The target was a bacterial plasmid stabilization protein. Its site ran along a helix from the N-terminal part of the chain and took in nearby loops and the C-terminal tail. The binder was an antibody Fv. All structures and binding effects described here were computed, not measured in a laboratory.

Target sequence: MSVRYTPRARRHLDGIAAFISAHNEEAARRVGVRIRETIELLAEFPRMGHKGTVSHTLEMVVPGLPFIVVYRVDSNGGQENLIVLGIYHCAQLRPAKSQ

Starting Fv: VH: EVQLVQSGPELKKPGASVKVSCKASGYTFTDAIMNWVRQAPGQGLEWMGWIYPGNGESTYADDFKGRFVFSLDTSVSTAYLQISSLKAEDTAVYYCERLKLTSNWGQGTLVTVSS VL: DIQVTQSPSSLSASVGDRVTITCITSTDVLGLLNWYQQKPGKVPKLLISGVTKLQPGVPSRFSGSGSGTDFTLTISSLQPEDVATYYCLQAFSIPVTFGQGTKVEIK

Predicted complex (target, then binder):
Amino acid sequence: MSVRYTPRARRHLDGIAAFISAHNEEAARRVGVRIRETIELLAEFPRMGHKGTVSHTLEMVVPGLPFIVVYRVDSNGGQENLIVLGIYHCAQLRPAKSQ
Amino acid sequence: EVQLVQSGPELKKPGASVKVSCKASGYTFTDAIMNWVRQAPGQGLEWMGWIYPGNGESTYADDFKGRFVFSLDTSVSTAYLQISSLKAEDTAVYYCERLKLTSNWGQGTLVTVSS
Amino acid sequence: DIQVTQSPSSLSASVGDRVTITCITSTDVLGLLNWYQQKPGKVPKLLISGVTKLQPGVPSRFSGSGSGTDFTLTISSLQPEDVATYYCLQAFSIPVTFGQGTKVEIK
């Protein structure tokens, strides 16, 4: 199925790339590849992710990395599309601790 | 020359708020991440989080979620750290760090919280 | 959270000595490890990024090595101006974590 990214998901990818490449450019390239490979796998097997906290979303942890892909599958005229809604660091999805 | 100039020292009482500024010059403000780092007196460095002026988004370490807020004014190339409900344990020097291939640090802002 | 342990916590050495500081992370950090120097009364300074990449203006007596979870900062011939606290930092996982620091002094 085809893969589409929301503007938010694009901004998330840009931020991840900026942060990692500020420390190690080679590592940034490798992380980018791993994220894209995970999304390609989800396009083939969209039910691999688990139910997200938002209705009609799915979540998948990028293997070996602390990132979560949040996505949905849209049907349009019998064609399914994988819509990437965001890519988050796992810590960004944890609620604030009471302090 | 890249420079980060922070606002001056602050003396506050518990429960007050403070806003530390970090004015950047000598580079395109939207091209590099801005880290915030804390150092309590006589202690080591503690990463608080970062903000990316290129997309306006912030990420916080768990211990800094809530009372600590990063913000930007891109029109004056300035990053801000706001701390609300100040506690004595917030007494520290607060640094901004610009990071892209190389690193530049602000001079630090001492925030003292005492009754 | 990724634990970052430096050793030793302090050391004292003579001018000209080879100094080695070790940084061990609780998990593989995929080469996202930096070294910082903070001289007394000064702001921190990045010495080495990405394990091995020496920053502009940093003397060649500084070098970094390691992989996986085990990393080393080496000063090949200690100089008086190298008196400082040295920190490693992992940037693989949030929270980004500094080691506790290694204070280097001259005998």

Numbering runs sequentially along each chain, not by an antibody scheme. Binder residues are labelled heavy or light, and all others belong to the target. Each variant was built on the incumbent, the best design so far, and compared with it.

The first variant was heavy Y52I/K100L. Heavy Tyr52 had rested on Ala18, while heavy Lys100 only grazed Ala22. The variant was predicted to bind much less readily, and no reliable complex emerged. A branched isoleucine may be a poor substitute for a flat ring against the helix, although the lysine change could also have been responsible.

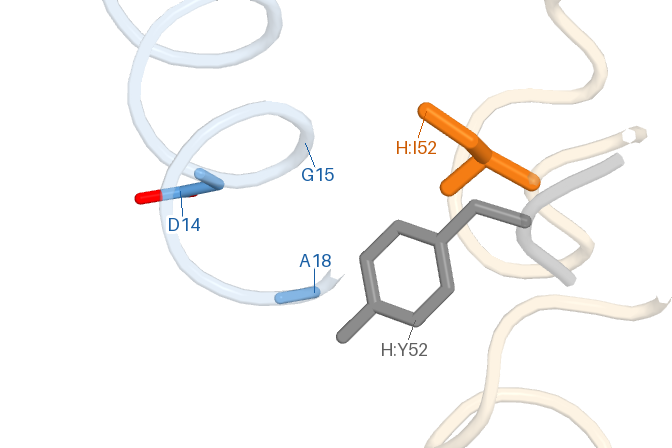
Heavy Y52I overlaid on the earlier design's pose near Asp14, Gly15 and Ala18, with the old side chain gray, the new one orange and target residues blue. Dashes in these pictures mark polar contacts in a single prediction; the discussion ignores those that don't recur across predictions.

Light F92W enlarged a ring that lay against Leu65 and Pro66. Computationally, it bound unfavorably compared with the incumbent. The tryptophan kept both contacts and reached Val31, but light Leu32 lost Ala27, suggesting that the extra bulk disturbed neighboring packing.

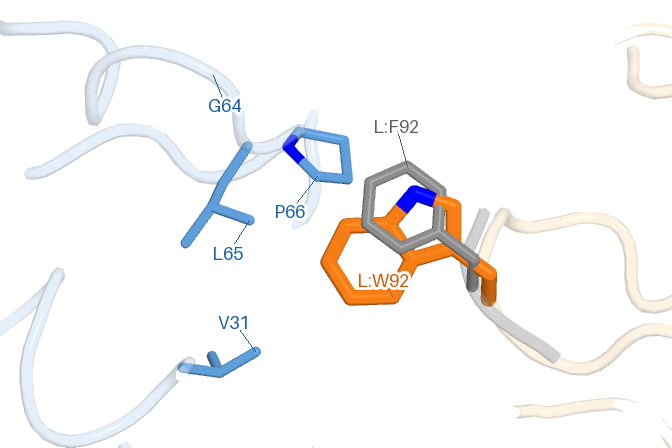
Light F92W with Val31, Leu65 and Pro66.

Light L32Y replaced a leucine nestled among Ile20, His23 and Ala27. Predicted binding strength was far lower, and the binder could not be placed with confidence. The space was probably too tight for a long, rigid ring.

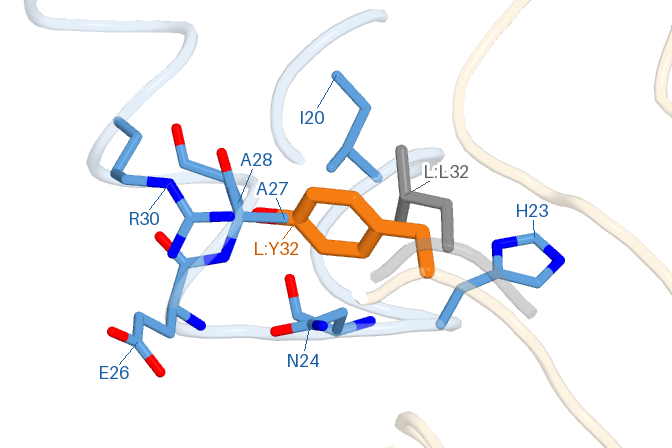
Light L32Y overlaid on the earlier pose near Ile20, His23 and Ala27.

Heavy L99W came with light I94A. The leucine had touched Ala22 and His23; the isoleucine had touched His89 and Ala91, with a backbone hydrogen bond to His89. Modelled affinity fell sharply, leaving no dependable pose. Crowding at one site or lost packing at the other could account for it.

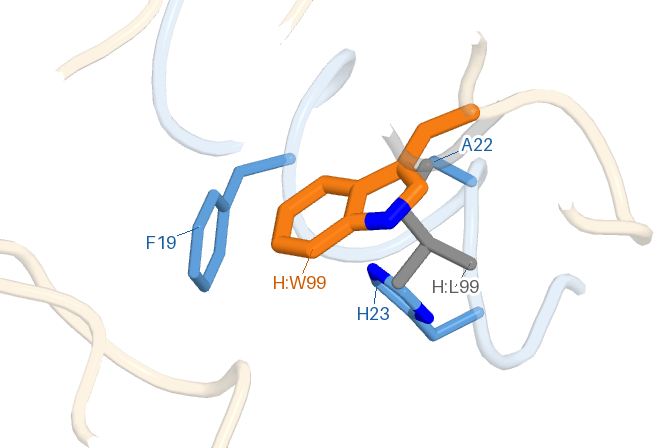
Heavy L99W with Phe19, Ala22 and His23.

Heavy Y52M and light F92W altered the rings on Ala18 and on Leu65 and Pro66, respectively. The binder was expected to engage the target much less readily, and its placement became uncertain. The tryptophan alone had cost less, so the methionine probably added to the damage.

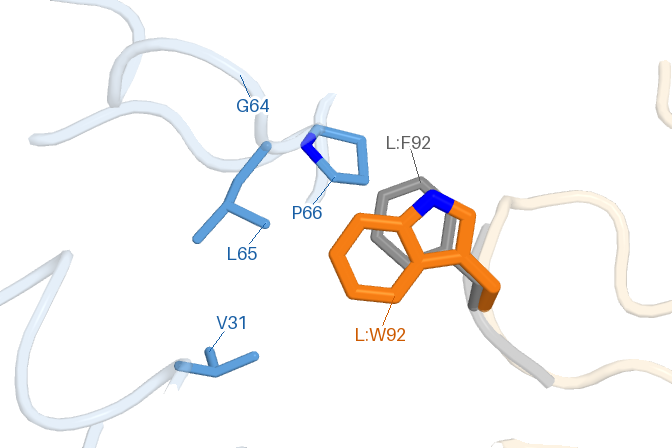
Light F92W beside Val31, Gly64, Leu65 and Pro66.

Heavy G54K added a side chain where the glycine had no stable contact with the target. In the calculation it bound favorably and became the incumbent. The lysine found no stable partner either, and heavy Thr59 lost its hydrogen bond to Gln92, so the contacts did not explain the gain.

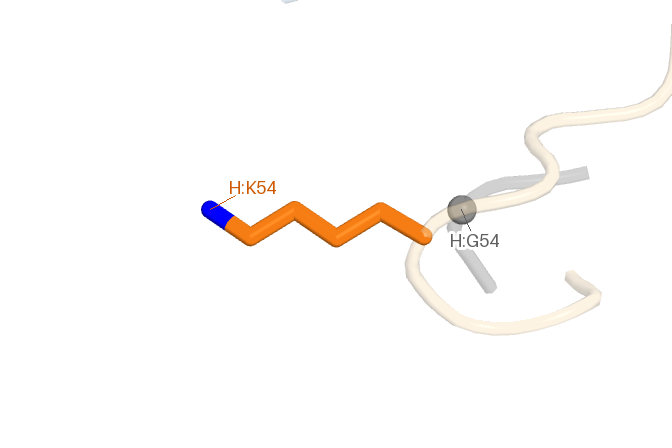
Heavy G54K, with no target residue close enough to be drawn.

Heavy L99D was paired with light G50Q. The leucine had covered Ala22 and His23, and the glycine had shared a backbone-to-backbone hydrogen bond with His23. Binding seemed far weaker in the prediction, which gave no trustworthy complex. Burying a carboxylate is costly, and a glutamine may not have fitted where the backbones met.

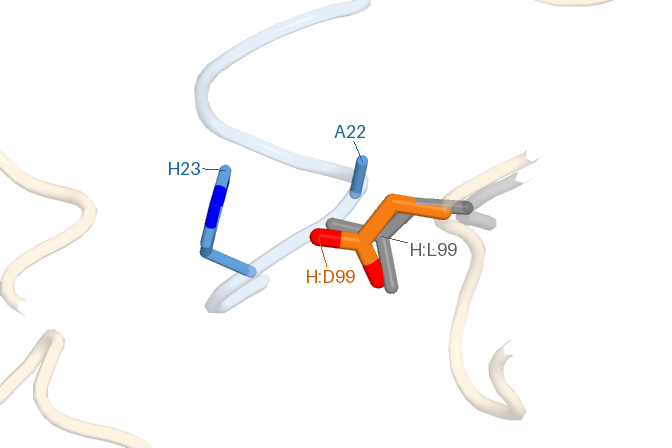
Heavy L99D overlaid on the earlier pose near Ala22 and His23.

Heavy T59Y and light S49P changed residues that only brushed Gln92 and His23, respectively. Computed affinity fell. The tyrosine packed against Gln92 and light Asn34 gained a hydrogen bond to His23, while the proline made no lasting contact. Proline may have strained the backbone beside light Gly50, but the two changes were not separated.

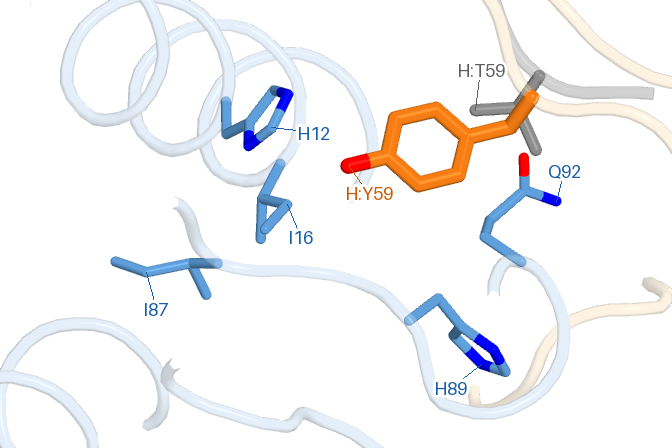
Heavy T59Y with His12, His89 and Gln92.

Heavy L99F put an aromatic ring in place of the leucine on Ala22 and His23. This binder was predicted to bind much less readily, with no convincing pose. Together with the tryptophan and aspartate variants, it suggested that the position needed a nonpolar side chain of modest size.

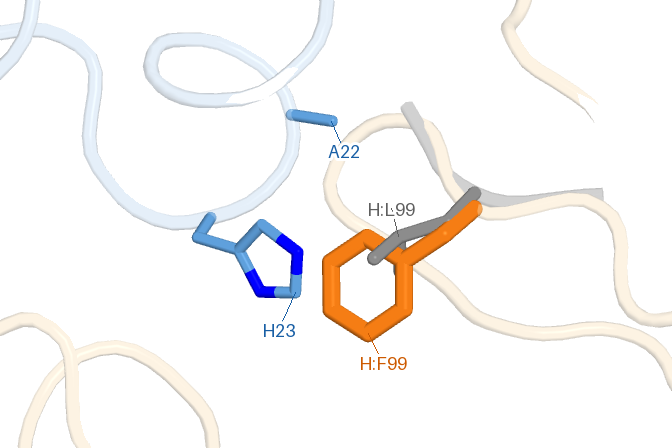
Heavy L99F with Ala22 and His23.

Light L32I swapped the leucine, then touching Ile20 and Ala27, for its isomer. Computationally, it bound comparably to the incumbent and was not kept. The isoleucine held both contacts and added His23, so a different branching pattern seemed tolerable at the same volume.

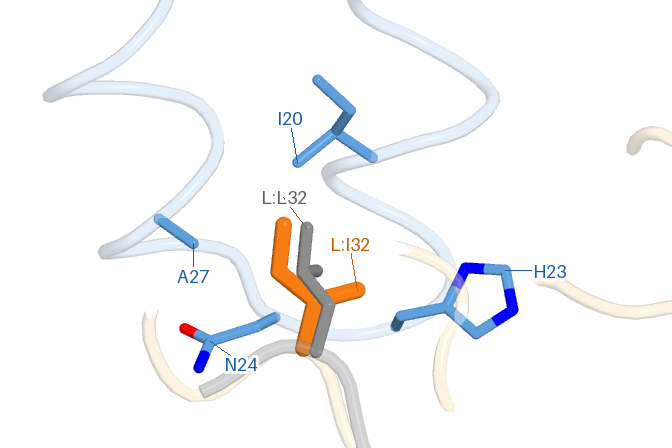
Light L32I with Ile20, His23 and Ala27.

Heavy N55Y was combined with light N34D. The heavy asparagine had packed on Arg11 and hydrogen-bonded to its backbone; the light one scarcely reached His23. Predicted binding strength was higher, and both changes were carried forward. The tyrosine lay against Arg11 and Asp14 and hydrogen-bonded to Asp14, while the new aspartate hydrogen-bonded to His23. Heavy Lys54 also formed a salt bridge with Asp14. Any of these polar pairings could have contributed.

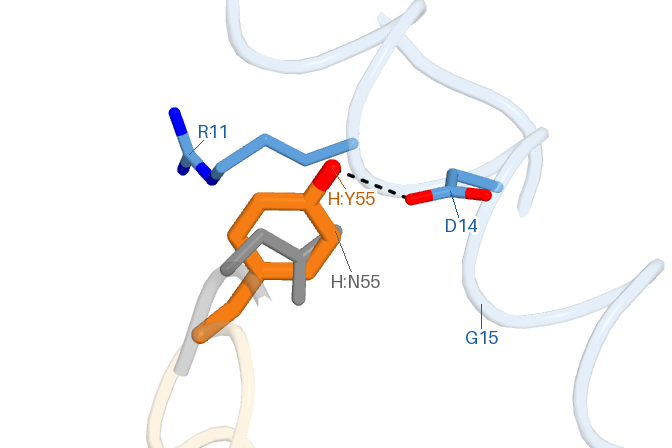
Heavy N55Y with Arg11, Asp14 and Gly15.

Heavy L101G came with light L33F. The heavy leucine had touched Glu25 and made a backbone-to-backbone hydrogen bond with Ala22; the light one had no regular target contact. Modelled affinity rose, making this the incumbent. The glycine kept the hydrogen bond, and the phenylalanine stayed off the target. Heavy Trp47 took over from light Val96 in packing on Phe19, hinting at a small resettling that neither change could claim alone.

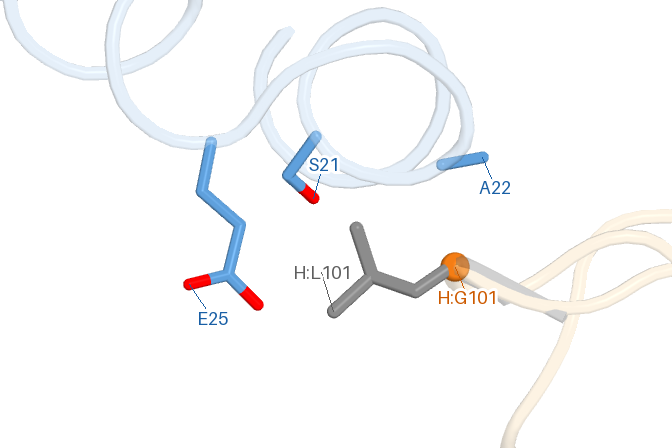
Heavy L101G with Ser21, Ala22 and Glu25.

Heavy Y55E replaced the tyrosine that lay on Arg11 and Asp14 and hydrogen-bonded to the latter. The binder was now expected to bind much less readily. The glutamate still touched Arg11 but brought its negative charge close to Asp14, probably exchanging a hydrogen bond for repulsion. Farther off, heavy Asp63 lost its packing on Lys97.

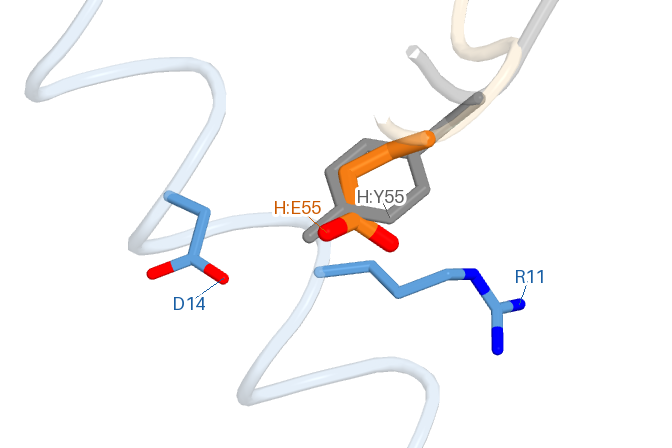
Heavy Y55E with Arg11 and Asp14.

Heavy Y52M returned alongside light F92Y. Heavy Tyr52 by then spanned Asp14, Gly15 and Ala18, and light Phe92 still covered Leu65 and Pro66. The computed comparison was strongly unfavorable. The new tyrosine kept its packing and hydrogen-bonded to the Gly64 backbone, but the methionine touched only Gly15. Heavy Ile33 lost Ala18, and heavy Gly101 its bond to Ala22. Reduced coverage of the helix was the likelier cause.

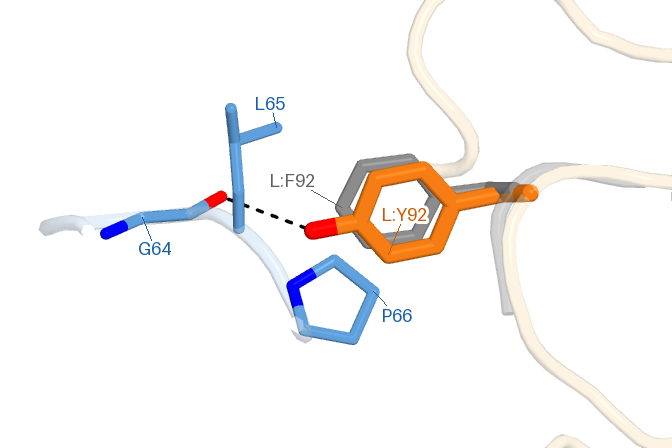
Light F92Y with Gly64, Leu65 and Pro66.

Heavy K54Q/Y55H changed the lysine salt-bridged to Asp14 and the tyrosine that contacted both Asp14 and Arg11. Predicted binding strength was far below the incumbent's. The glutamine hardly reached Asp14, and the histidine touched only Arg11. Releasing both holds on the aspartate plausibly explained the loss.

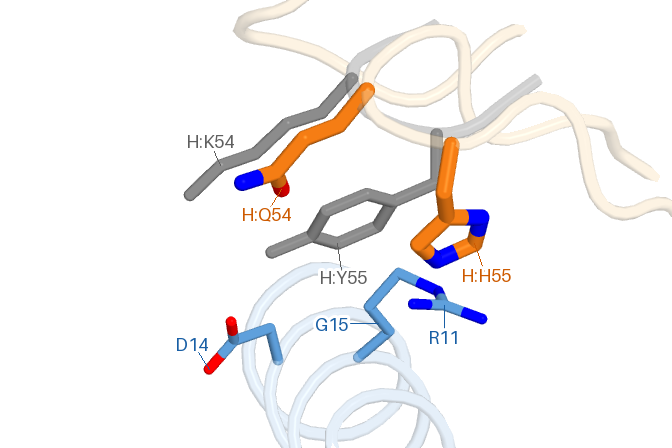
Heavy K54Q/Y55H with Arg11, Asp14 and Gly15.

Heavy W50F shrank the ring over Gly15 and Phe19, while light L32Y enlarged the residue against Ile20 and Ala27. Calculated affinity dropped steeply, and no pose was credible. Light L32Y had done the same alone, so little could be learned about the phenylalanine.

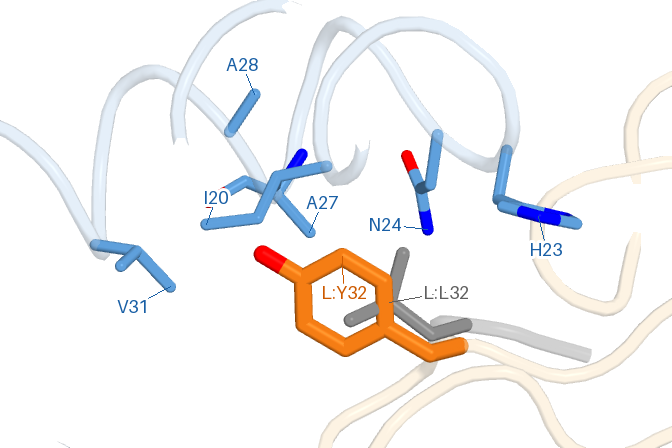
Light L32Y with Ile20, His23, Ala27 and Val31.

Heavy G101A was joined by light V96E. The glycine had been bonded to the Ala22 backbone, and the valine lay at the edge of Phe19. The binder was predicted to bind much less readily. The alanine lost the hydrogen bond, the glutamate pressed on Phe19, and heavy Ile33, Trp47 and Trp50 each lost a contact. Leucine had supported that bond, so side-chain size alone was an unlikely explanation; a charge intruding on nonpolar packing was more plausible.

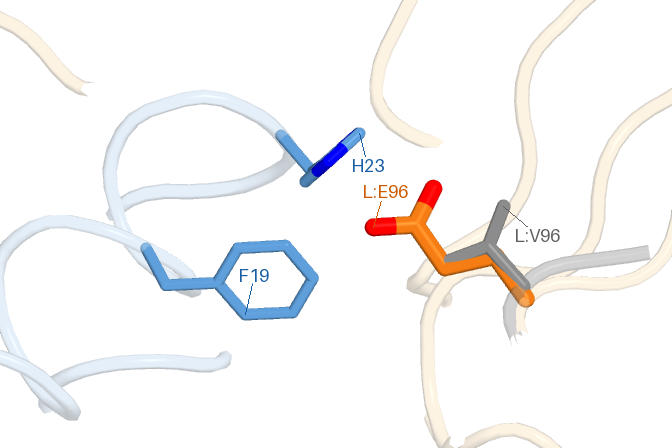
Light V96E with Phe19 and His23.

Light L32R/G50S changed the leucine on Ile20 and Ala27 and the glycine bonded to the His23 backbone. Computationally, it compared very unfavorably, and the complex could not be modelled reliably. A long, charged arginine probably suited this nonpolar spot poorly, and the serine may have hindered the close backbone approach.

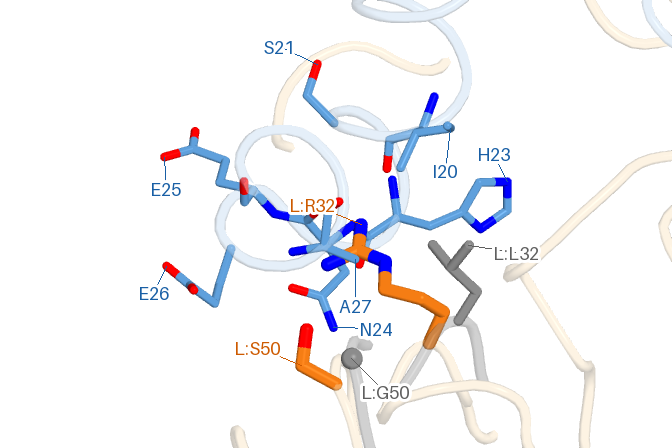
Light L32R/G50S overlaid on the earlier pose near Ile20, His23 and Ala27.

The best design overall carried heavy G54K/N55Y/L101G and light L33F/N34D. It was predicted to bind far better than the starting Fv, with a confidently modelled interface.

Final Fv: VH: EVQLVQSGPELKKPGASVKVSCKASGYTFTDAIMNWVRQAPGQGLEWMGWIYPKYGESTYADDFKGRFVFSLDTSVSTAYLQISSLKAEDTAVYYCERLKGTSNWGQGTLVTVSS VL: DIQVTQSPSSLSASVGDRVTITCITSTDVLGLFDWYQQKPGKVPKLLISGVTKLQPGVPSRFSGSGSGTDFTLTISSLQPEDVATYYCLQAFSIPVTFGQGTKVEIK

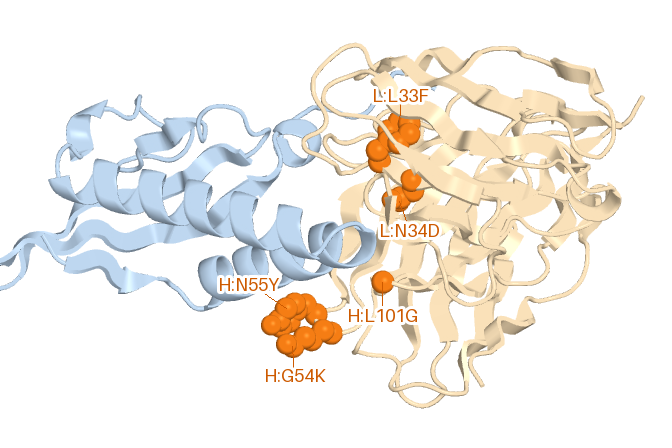
The whole final complex, with the target pale blue, the binder pale orange and side chains that differ from the start as orange spheres.

The predictions favored a close, mostly nonpolar fit along the target helix. Heavy Ile33, Trp47, Trp50 and Tyr52 covered Gly15, Ala18 and Phe19, and every variant lacking that tyrosine fared badly. Medium aliphatic side chains suited heavy position 99, against Ala22 and His23, and light position 32, against Ile20 and Ala27. Phenylalanine was preferred at light 92, over Leu65 and Pro66. The glycines at heavy 101 and light 50 made backbone bonds to Ala22 and His23, though neither was tested alone.

Around this core, the predictions favored complementary polar groups: heavy Lys54 and Tyr55 for Asp14, and light Asp34 for His23. Heavy Glu57, Asp62 and Asp63, never varied, paired with Arg11, Arg94 and Lys97, respectively. The features to avoid were larger rings at heavy 99 or light 32 and 92, a negative charge facing Asp14, and probably any charge within the nonpolar core.